Client: The target is an HTH LytTR-type domain-containing protein from Lactobacillus, and the sequence may be only one domain of it. LytTR domains are best known as DNA-binding modules of bacterial gene regulators. The binder is an antibody Fv, a heavy and a light variable domain. Here are both sequences.

Target: MQVEFKQDKQLKEDQLIIKAKKLTPEIEAALAFLEEKMAQKITVYQGSDVIILPLTSILFFETSDRHVWAHDREGSYLVKQTLRQLEANLPSDFDRASKSALVNCRQINAVKRSIMGCELGFTASYKKVFVSRRYYQTLISHLHEMR

Starting Fv: VH: EVKLHQSGAELVNPGASVKISCKAPGYLARFKAYEWVKQRPGHGLEWIGEIIPSKGKTNYNEKFKDKATFTADTSSNTAYMQLSSLTSDDSAVYYCAKDSLHYWGQGTTVTVSS VL: DIELTQSPSSMYASLGERVTITCKASQDINGYLNWFQQKPGKSPKTLIYHTDSLLDGVPSRFSGSGSGQDYSLIISSLEFEDMGIYYCLQYLSDPETFGGGTKLELK

Computed backbone of the complex, before any changes:
Amino acid sequence: MQVEFKQDKQLKEDQLIIKAKKLTPEIEAALAFLEEKMAQKITVYQGSDVIILPLTSILFFETSDRHVWAHDREGSYLVKQTLRQLEANLPSDFDRASKSALVNCRQINAVKRSIMGCELGFTASYKKVFVSRRYYQTLISHLHEMR
Amino acid sequence: EVKLHQSGAELVNPGASVKISCKAPGYLARFKAYEWVKQRPGHGLEWIGEIIPSKGKTNYNEKFKDKATFTADTSSNTAYMQLSSLTSDDSAVYYCAKDSLHYWGQGTTVTVSS
Amino acid sequence: DIELTQSPSSMYASLGERVTITCKASQDINGYLNWFQQKPGKSPKTLIYHTDSLLDGVPSRFSGSGSGQDYSLIISSLEFEDMGIYYCLQYLSDPETFGGGTKLELK
């Protein structure tokens, strides 16, 4: 296996790419190791418990009752950041759906339109997020770029 | 201690403009936003606003929207703040910061001559 | 804008003394309050995030408390290196706003 480093100052985010003829068990193990080492994480709270979650497991963040909640498939967790801070510092995969929601675009699997905006569905989850009219075009453009 | 590197002190005439640079090391590049803070003697600290270069997004404190202009060069991990139409009230130390004000530059002193 | 009122604006204290600095918000900020320390000639340094979370490398003699509109920074036993100006910051709503500062000087 050949290993190469290429600097690209035009990248907005760093990338790790494995090129191979086919996926072998050795390459699967290397991918899992790199994903674990490179995964960004977030500290969340549930009661007195402090929990460290991988960002890839987060479906969305939303404000409710003057708190910010991180949502994964299993539950919801308090975060100490505001949506503005999360938007400013999280990977570009996270984008605004409204003033009260920041969604993980890699986890969206359904978009349902309405007069007032649209509703987002997420992979293997019953959870939904409403997209307001102001944010719709920007978010849809982002989803198309990720395709 | 100091994680971000800012451009040097400026002595300028009233009505002029100045552009302050802020360079982040590579390990801070994952924190996308650059924030700017003003400190005048006797007036404490004021949040000026932020830029998120990867999204082309700026957020200004309304007090500064006609005074400050944010730009950035993603390829060099450098953000800029331009201050225009300088008056004596603009004489201050200006800081850049990242990660919700956790990593700070050393500050840039701007002195507007009277 | 949310206003933060710090008290006192300045104070003298002796080494080993317990010091309390208060920050009162003009409205409920639900714990979205940070504390900073600025030593003479230096950049600000975050001490406490979100009311009471100490940042790594901050001495355990610093603590924070509060809720709603009323917050406090406590130095359990003042040391020489603790002199400087202390600021609170609310980050609940835009713009973020700082308190006026508390200058802490050795008696």

Which part of the target does the antibody face?

Consultant: Residues are numbered sequentially along each chain, and H: and L: mark the antibody's chains; anything without a prefix belongs to the target. The heavy chain sits mostly over a helix carrying Arg84, Gln85, Glu87, Ala88 and Asn89, and reaches the strand at Phe94 and Asp95. The light chain covers the loop from Lys80 to Thr82, the Arg66-His67 stretch and Arg84. So the site is strongly charged, with a small flat spot at Ala88. Structures and rankings alike come from a structure prediction model, and no experiment has tested them.

Client: Start with H:K32G + H:S100D, in CDR-H1 and CDR-H3. How does that mutant do against the starting design?

Consultant: It is predicted to weaken binding severely, so the starting design remains the reference. There, the backbone of H:Lys32 hydrogen-bonds to the backbone of Ala88, while H:Ser100 hydrogen-bonds to Gln85 and Asn89 and rests against Gln85. For the mutant the model finds no pose it trusts, so no replacement contacts can be read. One possible reason is that a charged Asp suits the spot less well than a small, neutral Ser, but the mutations come together and the blame can't be divided.

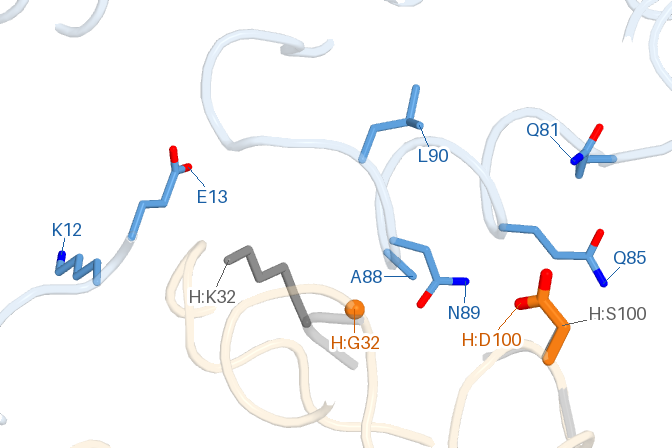
H:K32G + H:S100D laid onto the earlier design's pose, with the old side chains gray, the new ones orange and target residues including Gln85, Ala88 and Asn89 blue. The close-ups each come from a single predicted structure, whose polar contacts are dashed; the description keeps to bonds found in a majority of the models.

Client: Next, H:E50R + L:Y91Q, one in CDR-H2 and one in CDR-L3?

Consultant: This mutant ranks about level with the reference and isn't carried forward. H:Glu50 forms a salt bridge with Arg84; H:Arg50 puts a like charge near it instead. L:Tyr91 hydrogen-bonds to the backbone of Lys80 and lies against Thr82 and Gln85, whereas L:Gln91 keeps only a hydrogen bond to Gln85. Elsewhere, L:Asp28 gains a salt bridge with Arg66, which may offset part of the loss. The contacts alone don't explain why the result comes out even.

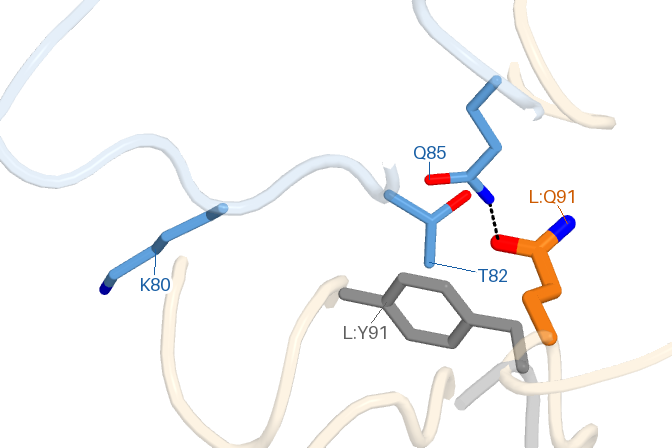
L:Y91Q, with target residues Lys80, Thr82 and Gln85.

Client: What about a single small change in CDR-L2, L:S53T?

Consultant: L:S53T is predicted to improve binding, and it becomes the new reference. Both L:Ser53 and L:Thr53 hydrogen-bond to Lys80, so the key polar contact survives. Thr keeps the hydroxyl and adds a methyl group, which perhaps helps it fill the space there. Away from the mutation, L:Asp28 gains a salt bridge with Arg66, while H:Glu50 and H:Lys57 lose packing against Arg84 and Glu87. That mixed picture doesn't fully account for the gain.

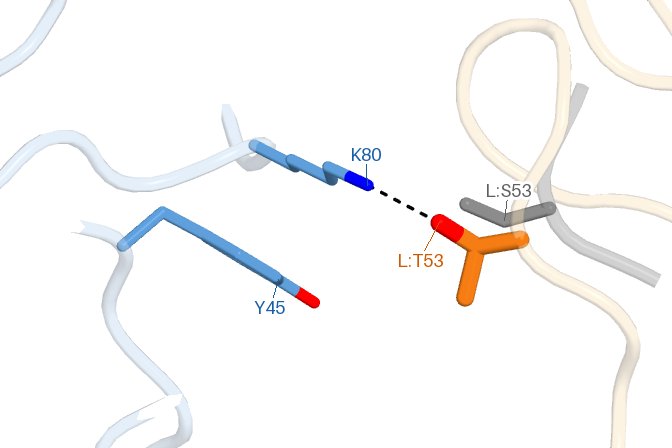
L:S53T, with target residues Tyr45 and Lys80.

Client: Staying at that position, how does L:T53R + L:E96Q compare?

Consultant: Far lower: the pair is predicted to impair binding badly, and the reference stands. In the reference, L:Thr53 hydrogen-bonds to Lys80, and L:Glu96 in CDR-L3 forms a salt bridge with Arg84. The model gives no dependable pose for the mutant. Charge offers a likely reason: Arg brings a positive group towards Lys80, and neutral Gln can't form a salt bridge with Arg84. Which of the two matters more is unknown.

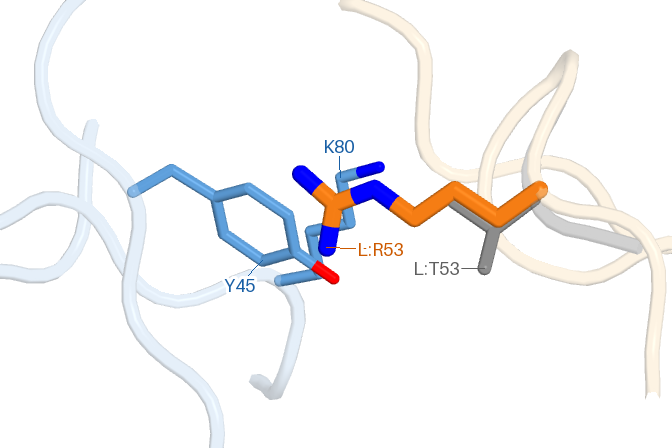
L:T53R laid onto the earlier design's pose, with target residues Tyr45 and Lys80.

Client: Then H:A33G + L:D94E, in CDR-H1 and CDR-L3?

Consultant: The mutant ranks higher and becomes the reference. H:Ala33 touches Ala88 with its methyl group and hydrogen-bonds to it backbone to backbone; H:Gly33 gives up the methyl contact but keeps that bond. L:Glu94 holds the salt bridge with Arg84 that L:Asp94 makes, and also lies along the Arg side chain, perhaps because it is longer. Nearby, H:Phe31 now packs against Asn89 and H:Asp99 hydrogen-bonds to it, though H:Ser100 loses its bond to Gln85. The gain belongs to the pair, not to either mutation alone.

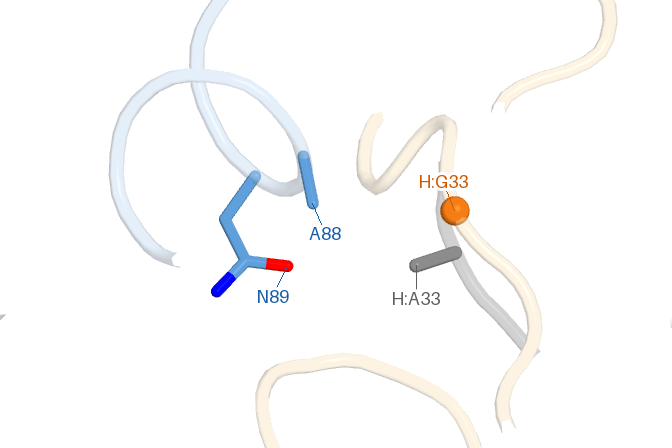
H:A33G, with target residues Ala88 and Asn89.

Client: Now that residue 33 is a glycine, what does H:G33L do?

Consultant: It is predicted to weaken binding drastically, and this time a single mutation is responsible. The reference keeps H:Gly33. H:Leu33 does rest on Ala88, but the backbone hydrogen bonds that residues 32 and 33 both make with Ala88 disappear. H:Lys32 bonds through its backbone to Asn89 instead, and H:Phe31 comes away from Asn89. The likely reason is size: a bulky side chain leaves too little room for the loop's backbone to stay close to the helix.

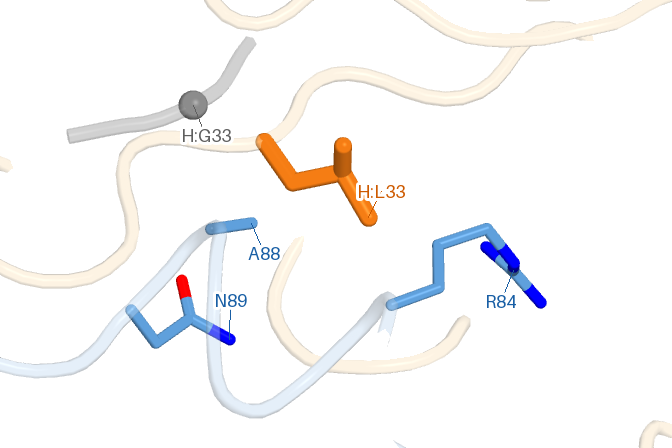
H:G33L, with target residues Arg84, Ala88 and Asn89.

Client: And L:Y32Q + L:T53N, in CDR-L1 and CDR-L2?

Consultant: Binding is predicted to suffer heavily, so the reference is unchanged. L:Tyr32 lies against Thr82 and L:Thr53 hydrogen-bonds to Lys80; with both replaced, the model no longer offers a pose worth reading. Gln lacks the aromatic ring of Tyr, which may be part of the cost. L:Asn53 is still polar, so its share is harder to judge, and the pair doesn't separate the two.

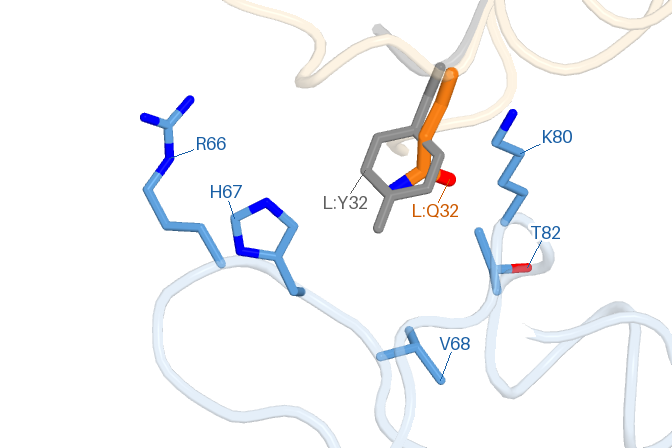
L:Y32Q laid onto the earlier design's pose, with target residues Arg66, His67, Val68, Lys80 and Thr82.

Client: How about two aromatic residues on the heavy chain, H:E50W + H:D99Y?

Consultant: This mutant is predicted to strengthen binding and takes over as the reference. H:Glu50 both packs against Arg84 and pairs with its charge; H:Trp50 keeps only the packing. In CDR-H3, H:Asp99 hydrogen-bonds to Asn89, while H:Tyr99 packs against it. A plausible reading is that broad aromatic surfaces repay the lost polar contacts, since light-chain acids still balance the charge of Arg84. The two arrive together, so neither earns the credit alone.

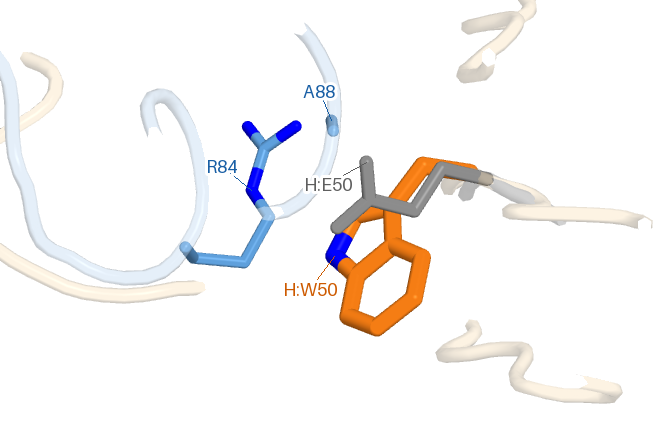
H:E50W, with target residues Arg84 and Ala88.

Client: Next is H:K55N + L:N30Y, in CDR-H2 and CDR-L1.

Consultant: It ranks lower, a plain loss, and isn't adopted. H:Lys55 has three contacts in the reference: packing against Glu87, a hydrogen bond to the backbone of Phe94 and a salt bridge with Asp95. H:Asn55 only grazes Glu87. L:Asn30 packs on Arg66 and hydrogen-bonds to its backbone; L:Tyr30 keeps the packing alone. L:Tyr32 gains a hydrogen bond to the Arg66 backbone, but L:Asp28 loses its salt bridge there. The lost positive charge opposite Asp95 is a reasonable suspect, though L:N30Y may contribute.

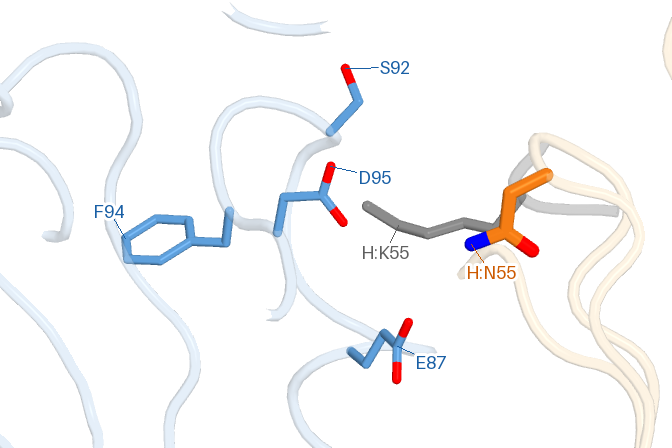
H:K55N, with target residues Glu87, Ser92, Phe94 and Asp95.

Client: What if the newer residues change again, with H:Y99I + L:E94D?

Consultant: Predicted binding drops steeply, and the reference holds. H:Ile99 finds contacts of its own, against Gln85 and Ala88 plus a backbone hydrogen bond to Asn89, but it loses the packing of H:Tyr99 on Asn89. Next door, H:Ser100 loses its hydrogen bond to Asn89 and its contact with Gln85. L:Asp94 still forms the salt bridge with Arg84. Ile has no aromatic ring to offer Asn89, which may matter, yet the contacts hardly explain so large a fall, and the mutations aren't separated.

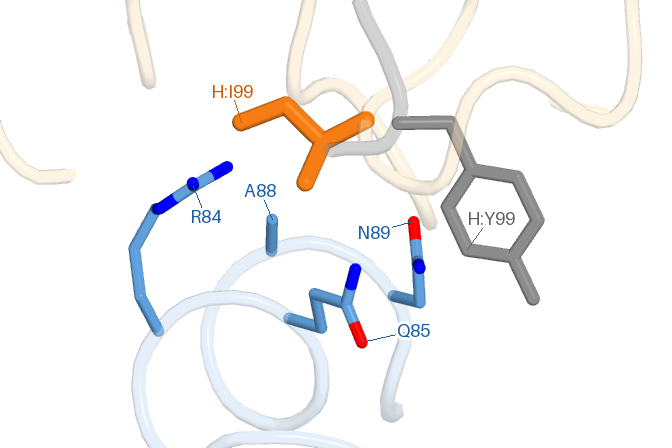
H:Y99I, with target residues Arg84, Gln85, Ala88 and Asn89.

Client: On the light chain, where does L:N30W + L:Y91L land?

Consultant: Much lower than the reference, which is kept. L:Trp30 packs on Thr63 and Arg66 but drops the hydrogen bond that L:Asn30 makes to the Arg66 backbone. L:Leu91 merely brushes Thr82 and Gln85, where L:Tyr91 packs firmly, and the bond to the Lys80 backbone is gone. Leu has neither a ring nor a hydroxyl, so it can't replace Tyr in full. How much of the damage comes from Trp remains open.

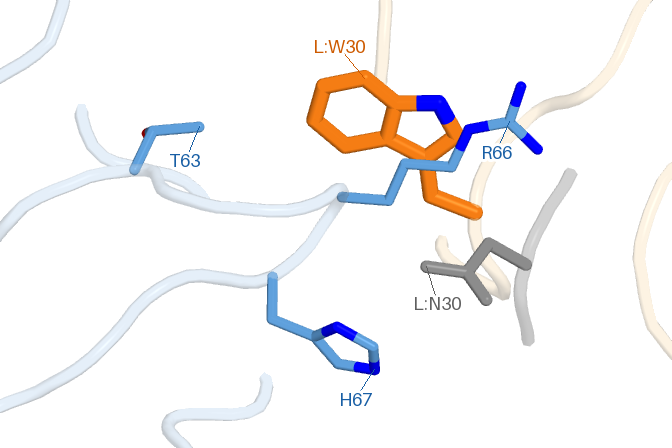
L:N30W, with target residues Thr63, Arg66 and His67.

Client: And a milder change at 91, paired with another at 55: H:K55L + L:Y91F?

Consultant: No real change is predicted, so the mutant isn't carried forward. H:Leu55 still packs against Glu87 but loses the hydrogen bond to Phe94 and the salt bridge with Asp95. L:Phe91 retains the packing on Thr82 and Gln85 without the bond to Lys80. Meanwhile H:Lys32 gains hydrogen bonds to the backbones of Glu87 and Leu90 and packs on Ala88, which may compensate.

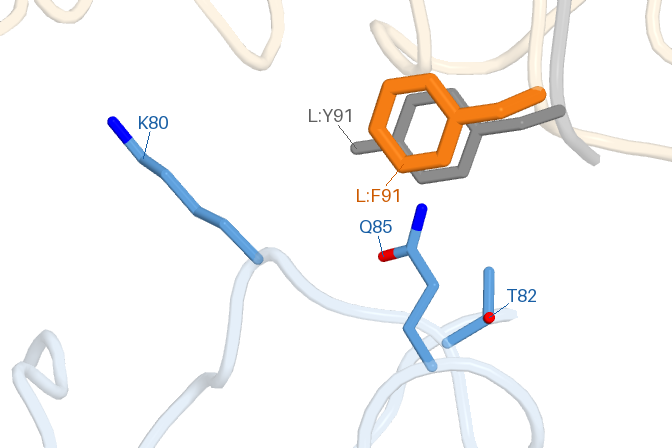
L:Y91F, with target residues Lys80, Thr82 and Gln85.

Client: Take L:Y32G, then, by itself.

Consultant: Removing that side chain is predicted to impair binding profoundly; the reference keeps its Tyr. The size of the drop is surprising, because L:Tyr32 makes only light contact with Arg66, His67, Val68 and Lys80 in the reference. L:Gly32 makes no lasting contact at all. Perhaps the ring also supports the neighboring loops, since glycine is small and flexible, but the contacts don't show this.

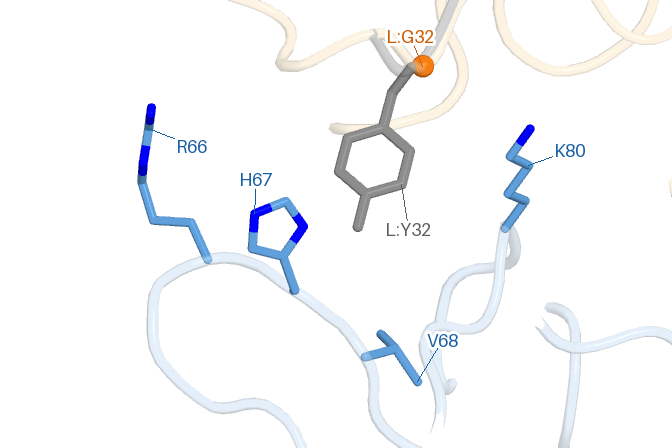
L:Y32G, with target residues Arg66, His67, Val68 and Lys80.

Client: And L:N30S, also alone?

Consultant: It ranks about the same, so the reference stays as it is. L:Ser30 just skims Arg66, losing the packing and the backbone-directed hydrogen bond of L:Asn30. In exchange, L:Asp28 gains a hydrogen bond to Arg66 through its own backbone, and L:Tyr32 gains one to the Arg66 backbone. These small polar neighbors seem able to cover for one another.

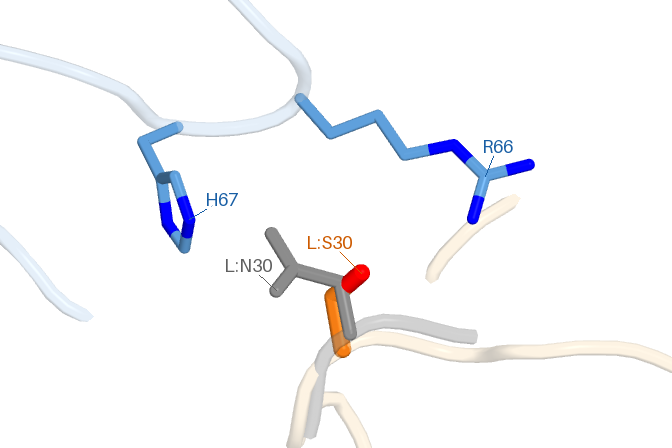
L:N30S, with target residues Arg66 and His67.

Client: So which design comes out on top, and what does it carry?

Consultant: The best is the reference set by H:E50W + H:D99Y. It also holds L:S53T and H:A33G + L:D94E, and it is predicted to bind far better than the starting design.

Final Fv: VH: EVKLHQSGAELVNPGASVKISCKAPGYLARFKGYEWVKQRPGHGLEWIGWIIPSKGKTNYNEKFKDKATFTADTSSNTAYMQLSSLTSDDSAVYYCAKYSLHYWGQGTTVTVSS VL: DIELTQSPSSMYASLGERVTITCKASQDINGYLNWFQQKPGKSPKTLIYHTDTLLDGVPSRFSGSGSGQDYSLIISSLEFEDMGIYYCLQYLSEPETFGGGTKLELK

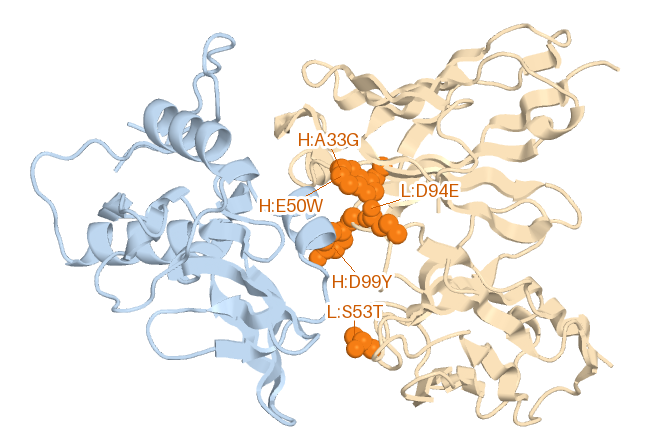
The whole final complex, with the target pale blue, the antibody pale orange and the side chains that differ from the start shown as orange spheres.

Client: What does this target want from a binder, then?

Consultant: The predictions favor close backbone contact at Ala88. That calls for a very small residue at H:33: Gly does well, and Leu alone is badly disfavored. Around Arg84, they favor acids at L:94 and L:96 with an aromatic residue at H:50, although those mutations were only tried in pairs. Tyr at H:99 and Ser at H:100 suit Gln85 and Asn89, with the same caution.

On the light chain, Lys80 favors a small hydroxyl residue at L:53, Thr over Ser; Arg and Asn appear there only in pairs that fall sharply. L:Tyr32 is the clearest residue to keep, since Gly alone costs so much. At L:91 an aromatic residue looks safest: Phe and Gln each sit in level pairs, Leu in a poor one. L:30 tolerates Ser, while Tyr and Trp appear only in losing pairs. H:Lys55 matches Asp95 well, but the level result with Leu suggests it isn't indispensable.

The things to avoid are bulk against Ala88, loss of the ring at L:32 and, more tentatively, positive charge facing Lys80 or loss of the acids around Arg84.